The starting design is a nanobody modelled against the Stage 0 sporulation protein A homolog from Pseudobutyrivibrio, where it sits on a helical patch.

Target sequence: MKVLIVDDEIFALKTLERLLSQEDGVEILQAGDCYDAYMLYEEMHPDIVITDILMKGGIGGEWLIEKLLSLDSKAKIIVCSGRPKADLLKYKLMGAKHCIQKPVKYQELWDCIDDLI

Starting nanobody: QLQLVESGGGLVQPGGSLRLSCEASGFTFSSFNVGWYRQAPGKQRELVAFISTDGSTEYADSVKGRFTISRDNAKNTVYLQMNSLRPEDTAIYYCATPAFLLGVPPPGPFYWGKGTPVTVSS

Modelled complex:
Amino acid sequence: MKVLIVDDEIFALKTLERLLSQEDGVEILQAGDCYDAYMLYEEMHPDIVITDILMKGGIGGEWLIEKLLSLDSKAKIIVCSGRPKADLLKYKLMGAKHCIQKPVKYQELWDCIDDLI
Amino acid sequence: QLQLVESGGGLVQPGGSLRLSCEASGFTFSSFNVGWYRQAPGKQRELVAFISTDGSTEYADSVKGRFTISRDNAKNTVYLQMNSLRPEDTAIYYCATPAFLLGVPPPGPFYWGKGTPVTVSS
């Protein structure tokens, strides 16, 4: 299973990598911004994308959700965001499958992943 | 042409009910997630409910148990049944759908209807 993780903060990427690596059979792809994430998705065809919303440069996870679903209507996207839970419904309306409020916990992350596989 | 048309708004007393409709023209609603937003005077638009392509529904906490979203694919229409209405539900109600799936380049992530006003007042 290939999982693309997207966050502009290295510590956030390392946290997700650690949580994902607790299970066997996960190939982890990493991107530090939305443009790199889009290119990796197109090239590598990951099974799941886990993305933050607020990223440097003003191009954030909302743009990525739009671009990925335009490229692949079956894209499986999990949002991990520090935004209030009330704001997370918007991303599900946009087409994200799950939204997780940071900090990301092992059980919550893997419950979302298991629902998609 | 692509259109979303909301209807069913009006003036209602507290505790009353209204059913809003959002009918799509120029595309098939069944392939899209559809949401209802509302905007009260001087406030930002807020999402109150949506229905996914698989039929699952989600609600803002402020409307849970009072509002029900549903879909009639044969009529290309999404409904919002609003019960136990309160003065704080007074707003213009808009339906919305992800714009990027329509191939239309609007200024944001959603394509919007023109809105239908709802007033809850004694």

Numbering runs sequentially along each chain, without an antibody scheme. The binder's N33, Y37, L47, F50 and E58 gather around target L89, K92 and L93, while P98, F100, P109 and F110 of CDR3 surround target M94. All structures here, and all verdicts on whether binding rises, falls or holds, are computed rather than measured.

What happens when CDR3 takes P98A, A99R, F100Y and G103P? P98 rests on target M94 and F100 on target E66, L69 and M94, while the other two make no lasting contact. The calculation strongly disfavors this variant and finds no reliable pose. Disturbed packing around M94 is plausible, but no single swap can be blamed.

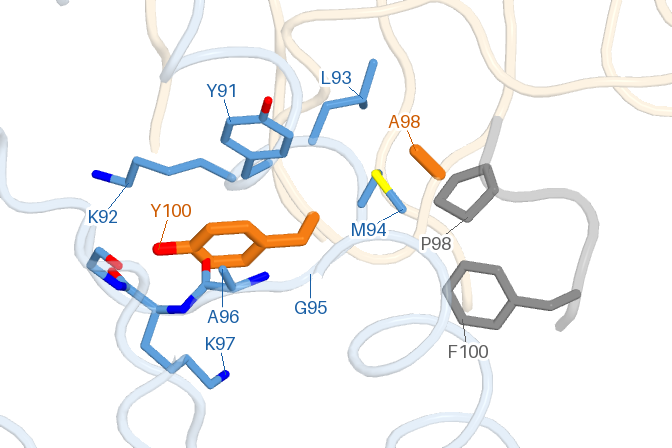
F100Y and P98A overlaid on the earlier pose near target L93, M94 and G95, with old side chains gray, new ones orange and target residues blue. Here and below, any dashes link polar atoms that lie close in one sampled model; the text counts only contacts that most of the models share.

How do P98I and F110L fare? Both original residues touch target M94, and F110 also meets K90 and L93. Predicted affinity is far lower, and the placement is uncertain. Both replacements are hydrophobic, which suggests that shape matters too.

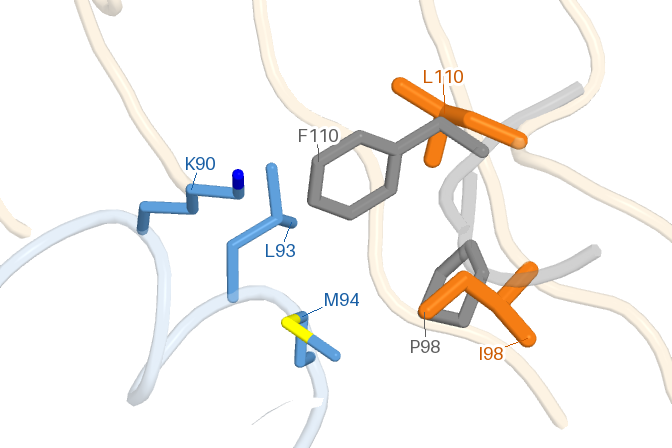
F110L and P98I on the earlier pose, beside target K90, L93 and M94.

What about N33E, E58W, F100R and P109E? N33 hydrogen-bonds to the backbone of target K92 and L93, E58 forms a salt bridge with K92, and F100 and P109 flank M94. The modelled interaction gets much weaker, with no dependable pose. Removing the bridge's acid and bringing charges to a nonpolar patch could both contribute.

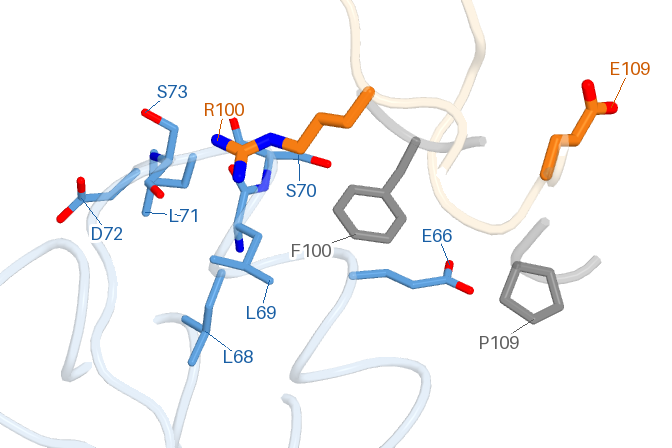
F100R and P109E on the earlier pose, near target E66, L69 and S70.

What follows from N33H, F50H, E58D and F100M? Besides the contacts of N33, E58 and F100, this involves F50, which lies against target L89, K92 and L93. The variant is expected to be a much weaker binder and cannot be placed confidently. Histidine may be too polar at position 50, or aspartate too short at 58.

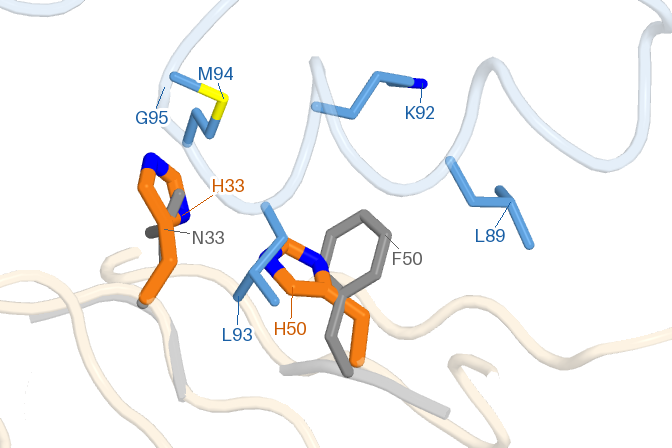
N33H and F50H on the earlier pose, facing target L89, K92 and L93.

What does P98M do alone, replacing the proline against target M94? Predicted affinity is far lower, and no clear pose emerges. Proline's compact ring probably both fits the site and restrains CDR3, which a long, flexible methionine would not.

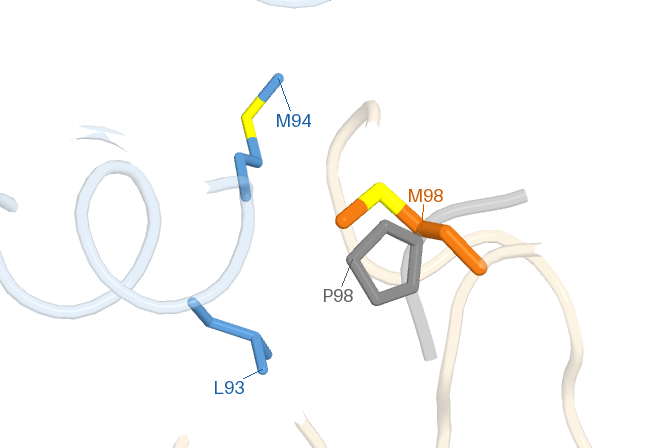
P98M on the earlier pose, next to target L93 and M94.

How does the set N33H, P98T, L101I and P109T compare? N33 bonds to the target backbone, both prolines meet target M94, and L101 grazes target L69. It is heavily disfavored by the calculation, leaving its contacts unresolved. Losing P98 may be enough to explain this, though the swaps are not separated.

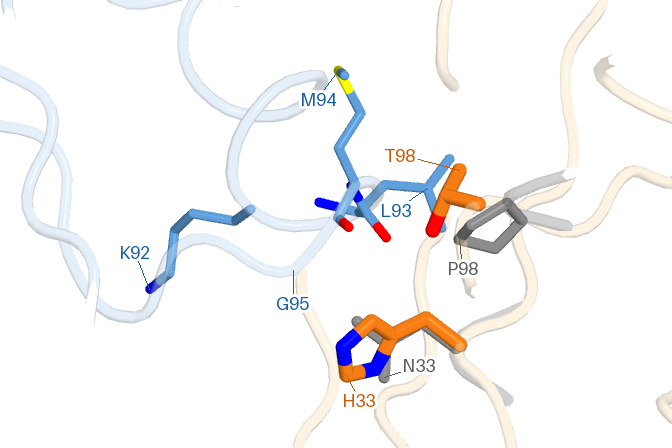
N33H and P98T on the earlier pose, by target K92, L93 and M94.

And S31Y, A99K, F100N and P109I? S31 and A99 have no regular partner, whereas F100 and P109 lean on target M94. The modelled interaction gets far weaker, without a trustworthy pose. One possible cause is that small, polar asparagine cannot replace the broad face of F100.

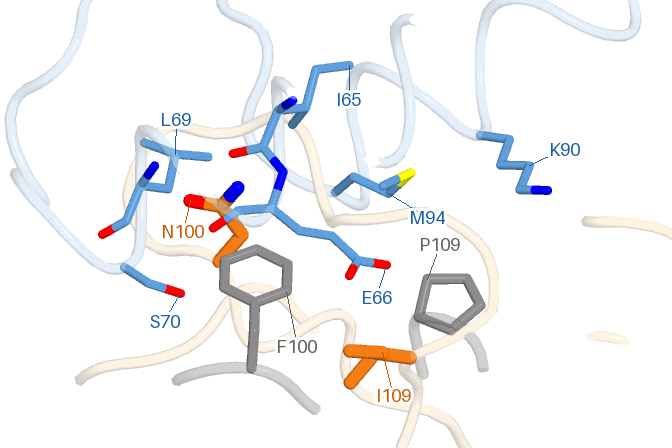
F100N and P109I on the earlier pose, near target E66, L69 and M94.

What is the effect of T28I, at a CDR1 position with no consistent target contact? Predicted affinity is essentially unchanged, and the swap is not kept. Isoleucine finds no steady partner either, which probably explains the indifference.

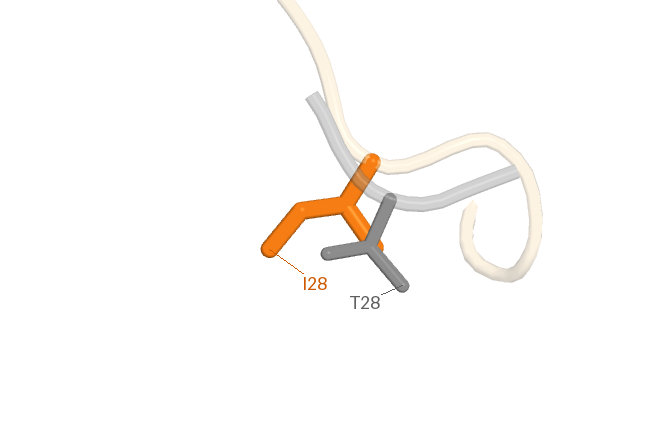
T28I, with no target residue near enough to draw.

What do F50D and L101F bring? F50 covers target L89, K92 and L93, and L101 only brushes target L69. A much weaker binder is expected, with no settled pose. Aspartate against two leucines is a likely cost, although L101F may share the blame.

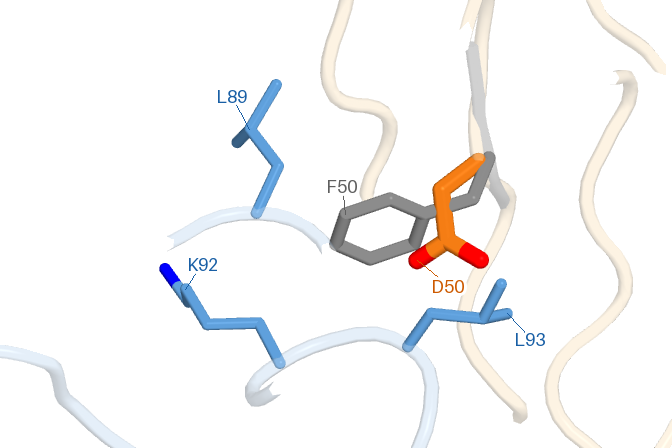
F50D on the earlier pose, opposite target L89, K92 and L93.

How do S31K and Y59W perform? S31 in CDR1 has no stable contact, and Y59 in CDR2 skims target L89. The pair is favored by the calculation, and this variant replaces the start as the running best. K31 gains no steady partner, W59 still only skims L89, and binder L47 loses its contact with target L93, so the contacts do not explain the gain.

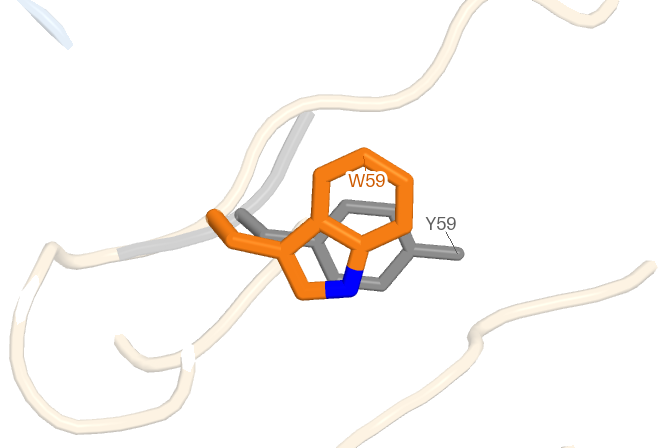
Y59W, with no target residue within drawing range.

What comes of G35Y, at a glycine that just reaches target L93? Predicted affinity is much lower than for the running best, and the pose is undetermined. There is probably no room for a large ring here.

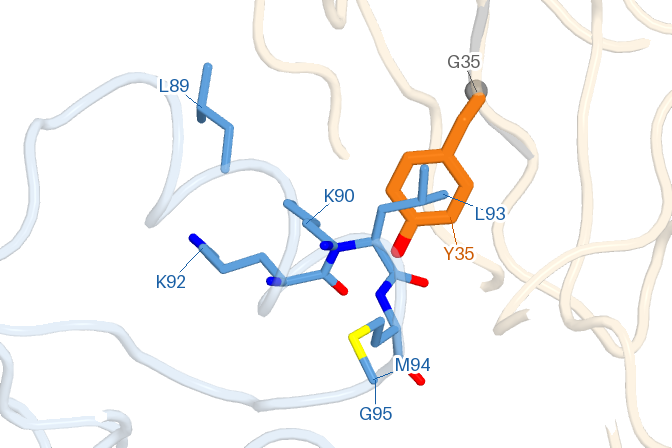
G35Y on the earlier pose, near target L89, L93 and M94.

What about F50L, replacing the ring against target L89, K92 and L93? The modelled interaction gets stronger, and the swap is carried forward. Leucine touches the same three residues. Unlike histidine or aspartate it keeps the site nonpolar, and it may nest between the target's leucines better than phenylalanine.

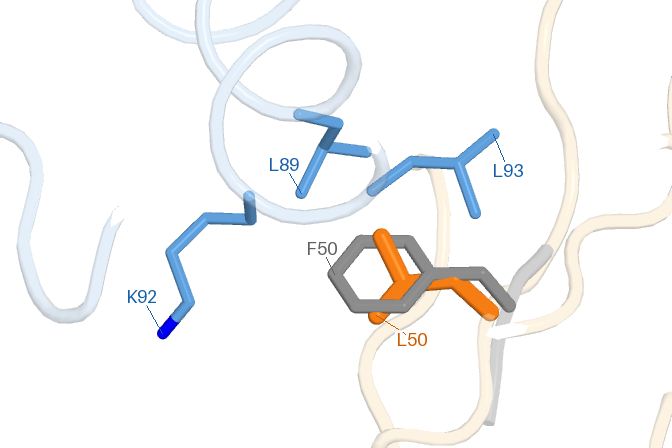
F50L beside target L89, K92 and L93.

Where do F29L, W59H, G103P and P106G lead? Only W59 has even a light contact, with target L89. This variant is expected to be a stronger binder and becomes the running best. H59 remains marginal and the others gain no lasting contacts. Altered loop shape might be responsible, but no swap can be credited individually.

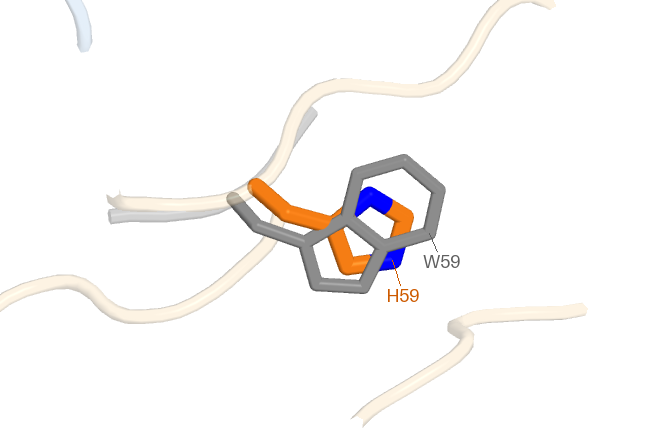
W59H, with no target residue close enough to show.

What happens with L50F, H59Y, P98A and G106S? In the running best, L50 touches target L89 and L93, H59 grazes L89, P98 meets M94, and G106 has no steady partner. The calculation strongly disfavors the variant and gives no reliable placement. This fits every earlier replacement of P98, although the other swaps may contribute.

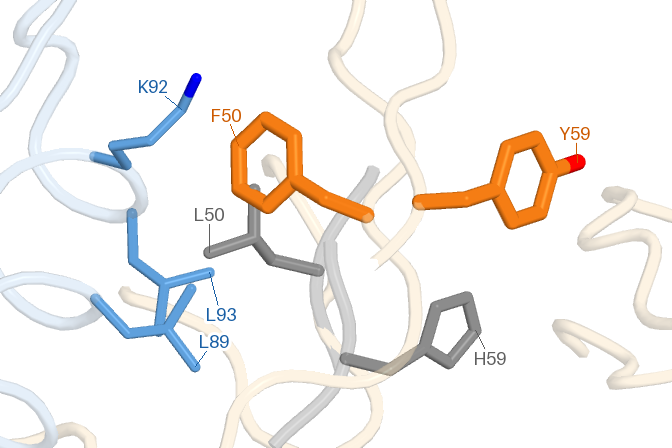
L50F and H59Y with target L89, K92 and L93.

How does P109I fare alone, at the other proline on target M94? Predicted affinity stays about level, so the running best keeps P109. Isoleucine preserves the M94 contact, suggesting that another nonpolar side chain can serve here and that the earlier variant containing P109I suffered mainly from its other swaps.

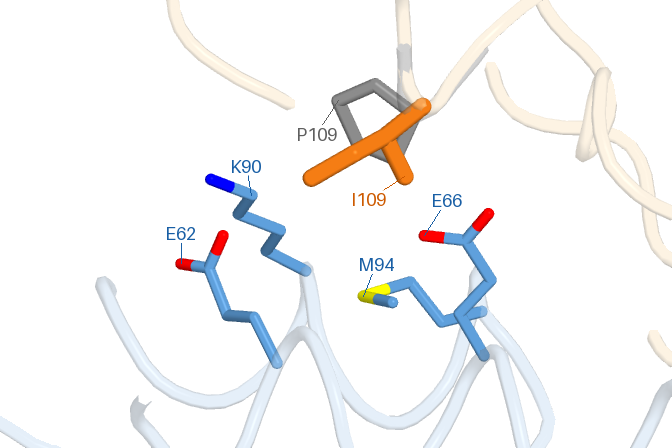
P109I near target E66, K90 and M94.

What does L50F do by itself, at the leucine resting on target L89 and L93? The modelled interaction gets weaker, and L50 stays. Phenylalanine also reaches target K92, but binder L47 loses its packing against L93 and binder E58 its packing against K92. The larger ring may crowd its neighbours, consistent with the earlier preference for leucine.

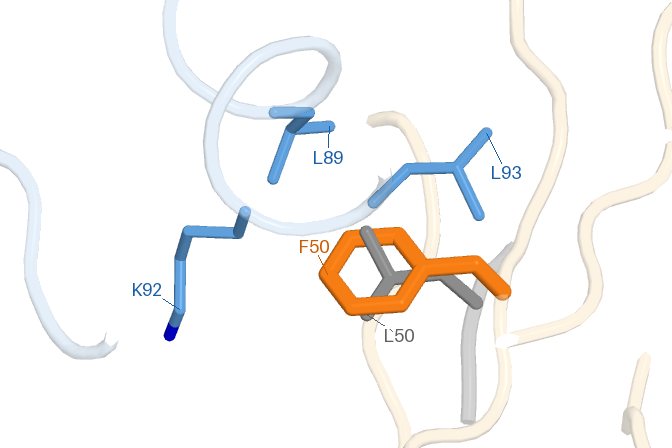
L50F against target L89, K92 and L93.

The best design overall carries F29L, S31K, F50L, Y59H, G103P and P106G relative to the start. Its predicted affinity is far higher, and its interface is modelled with confidence.

Final sequence: QLQLVESGGGLVQPGGSLRLSCEASGFTLSKFNVGWYRQAPGKQRELVALISTDGSTEHADSVKGRFTISRDNAKNTVYLQMNSLRPEDTAIYYCATPAFLLPVPGPGPFYWGKGTPVTVSS

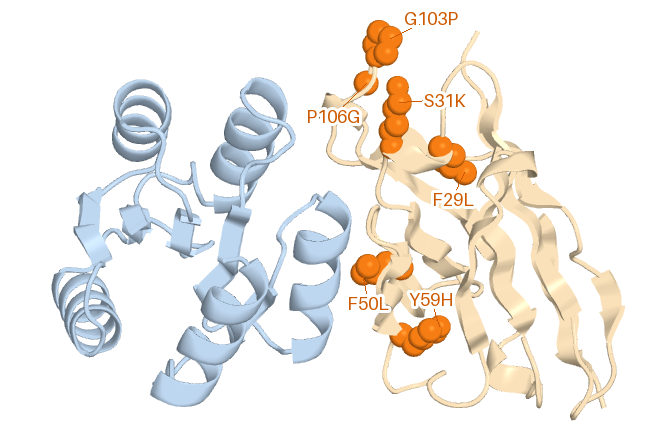
The whole final complex, with the target pale blue, the binder pale orange and side chains that differ from the start as orange spheres.

The predictions favor a binder that fits nonpolar side chains closely around target L89, L93 and M94. On the two leucines, they prefer leucine to phenylalanine at binder position 50, alongside Y37 and L47. Around M94 they favor proline at 98 and accept proline or isoleucine at 109. The aromatic F100 and F110 also appear worth keeping, as do N33 for its backbone hydrogen bonds and E58 for its salt bridge to target K92, though these four were changed only in combinations.

The predictions argue against replacing P98 or putting a bulky ring at G35 and, less certainly, against polar or charged side chains at 50 and 100. They leave more freedom at peripheral binder positions 29, 31, 59, 103 and 106, where grouped swaps raise predicted affinity without those residues gaining contacts.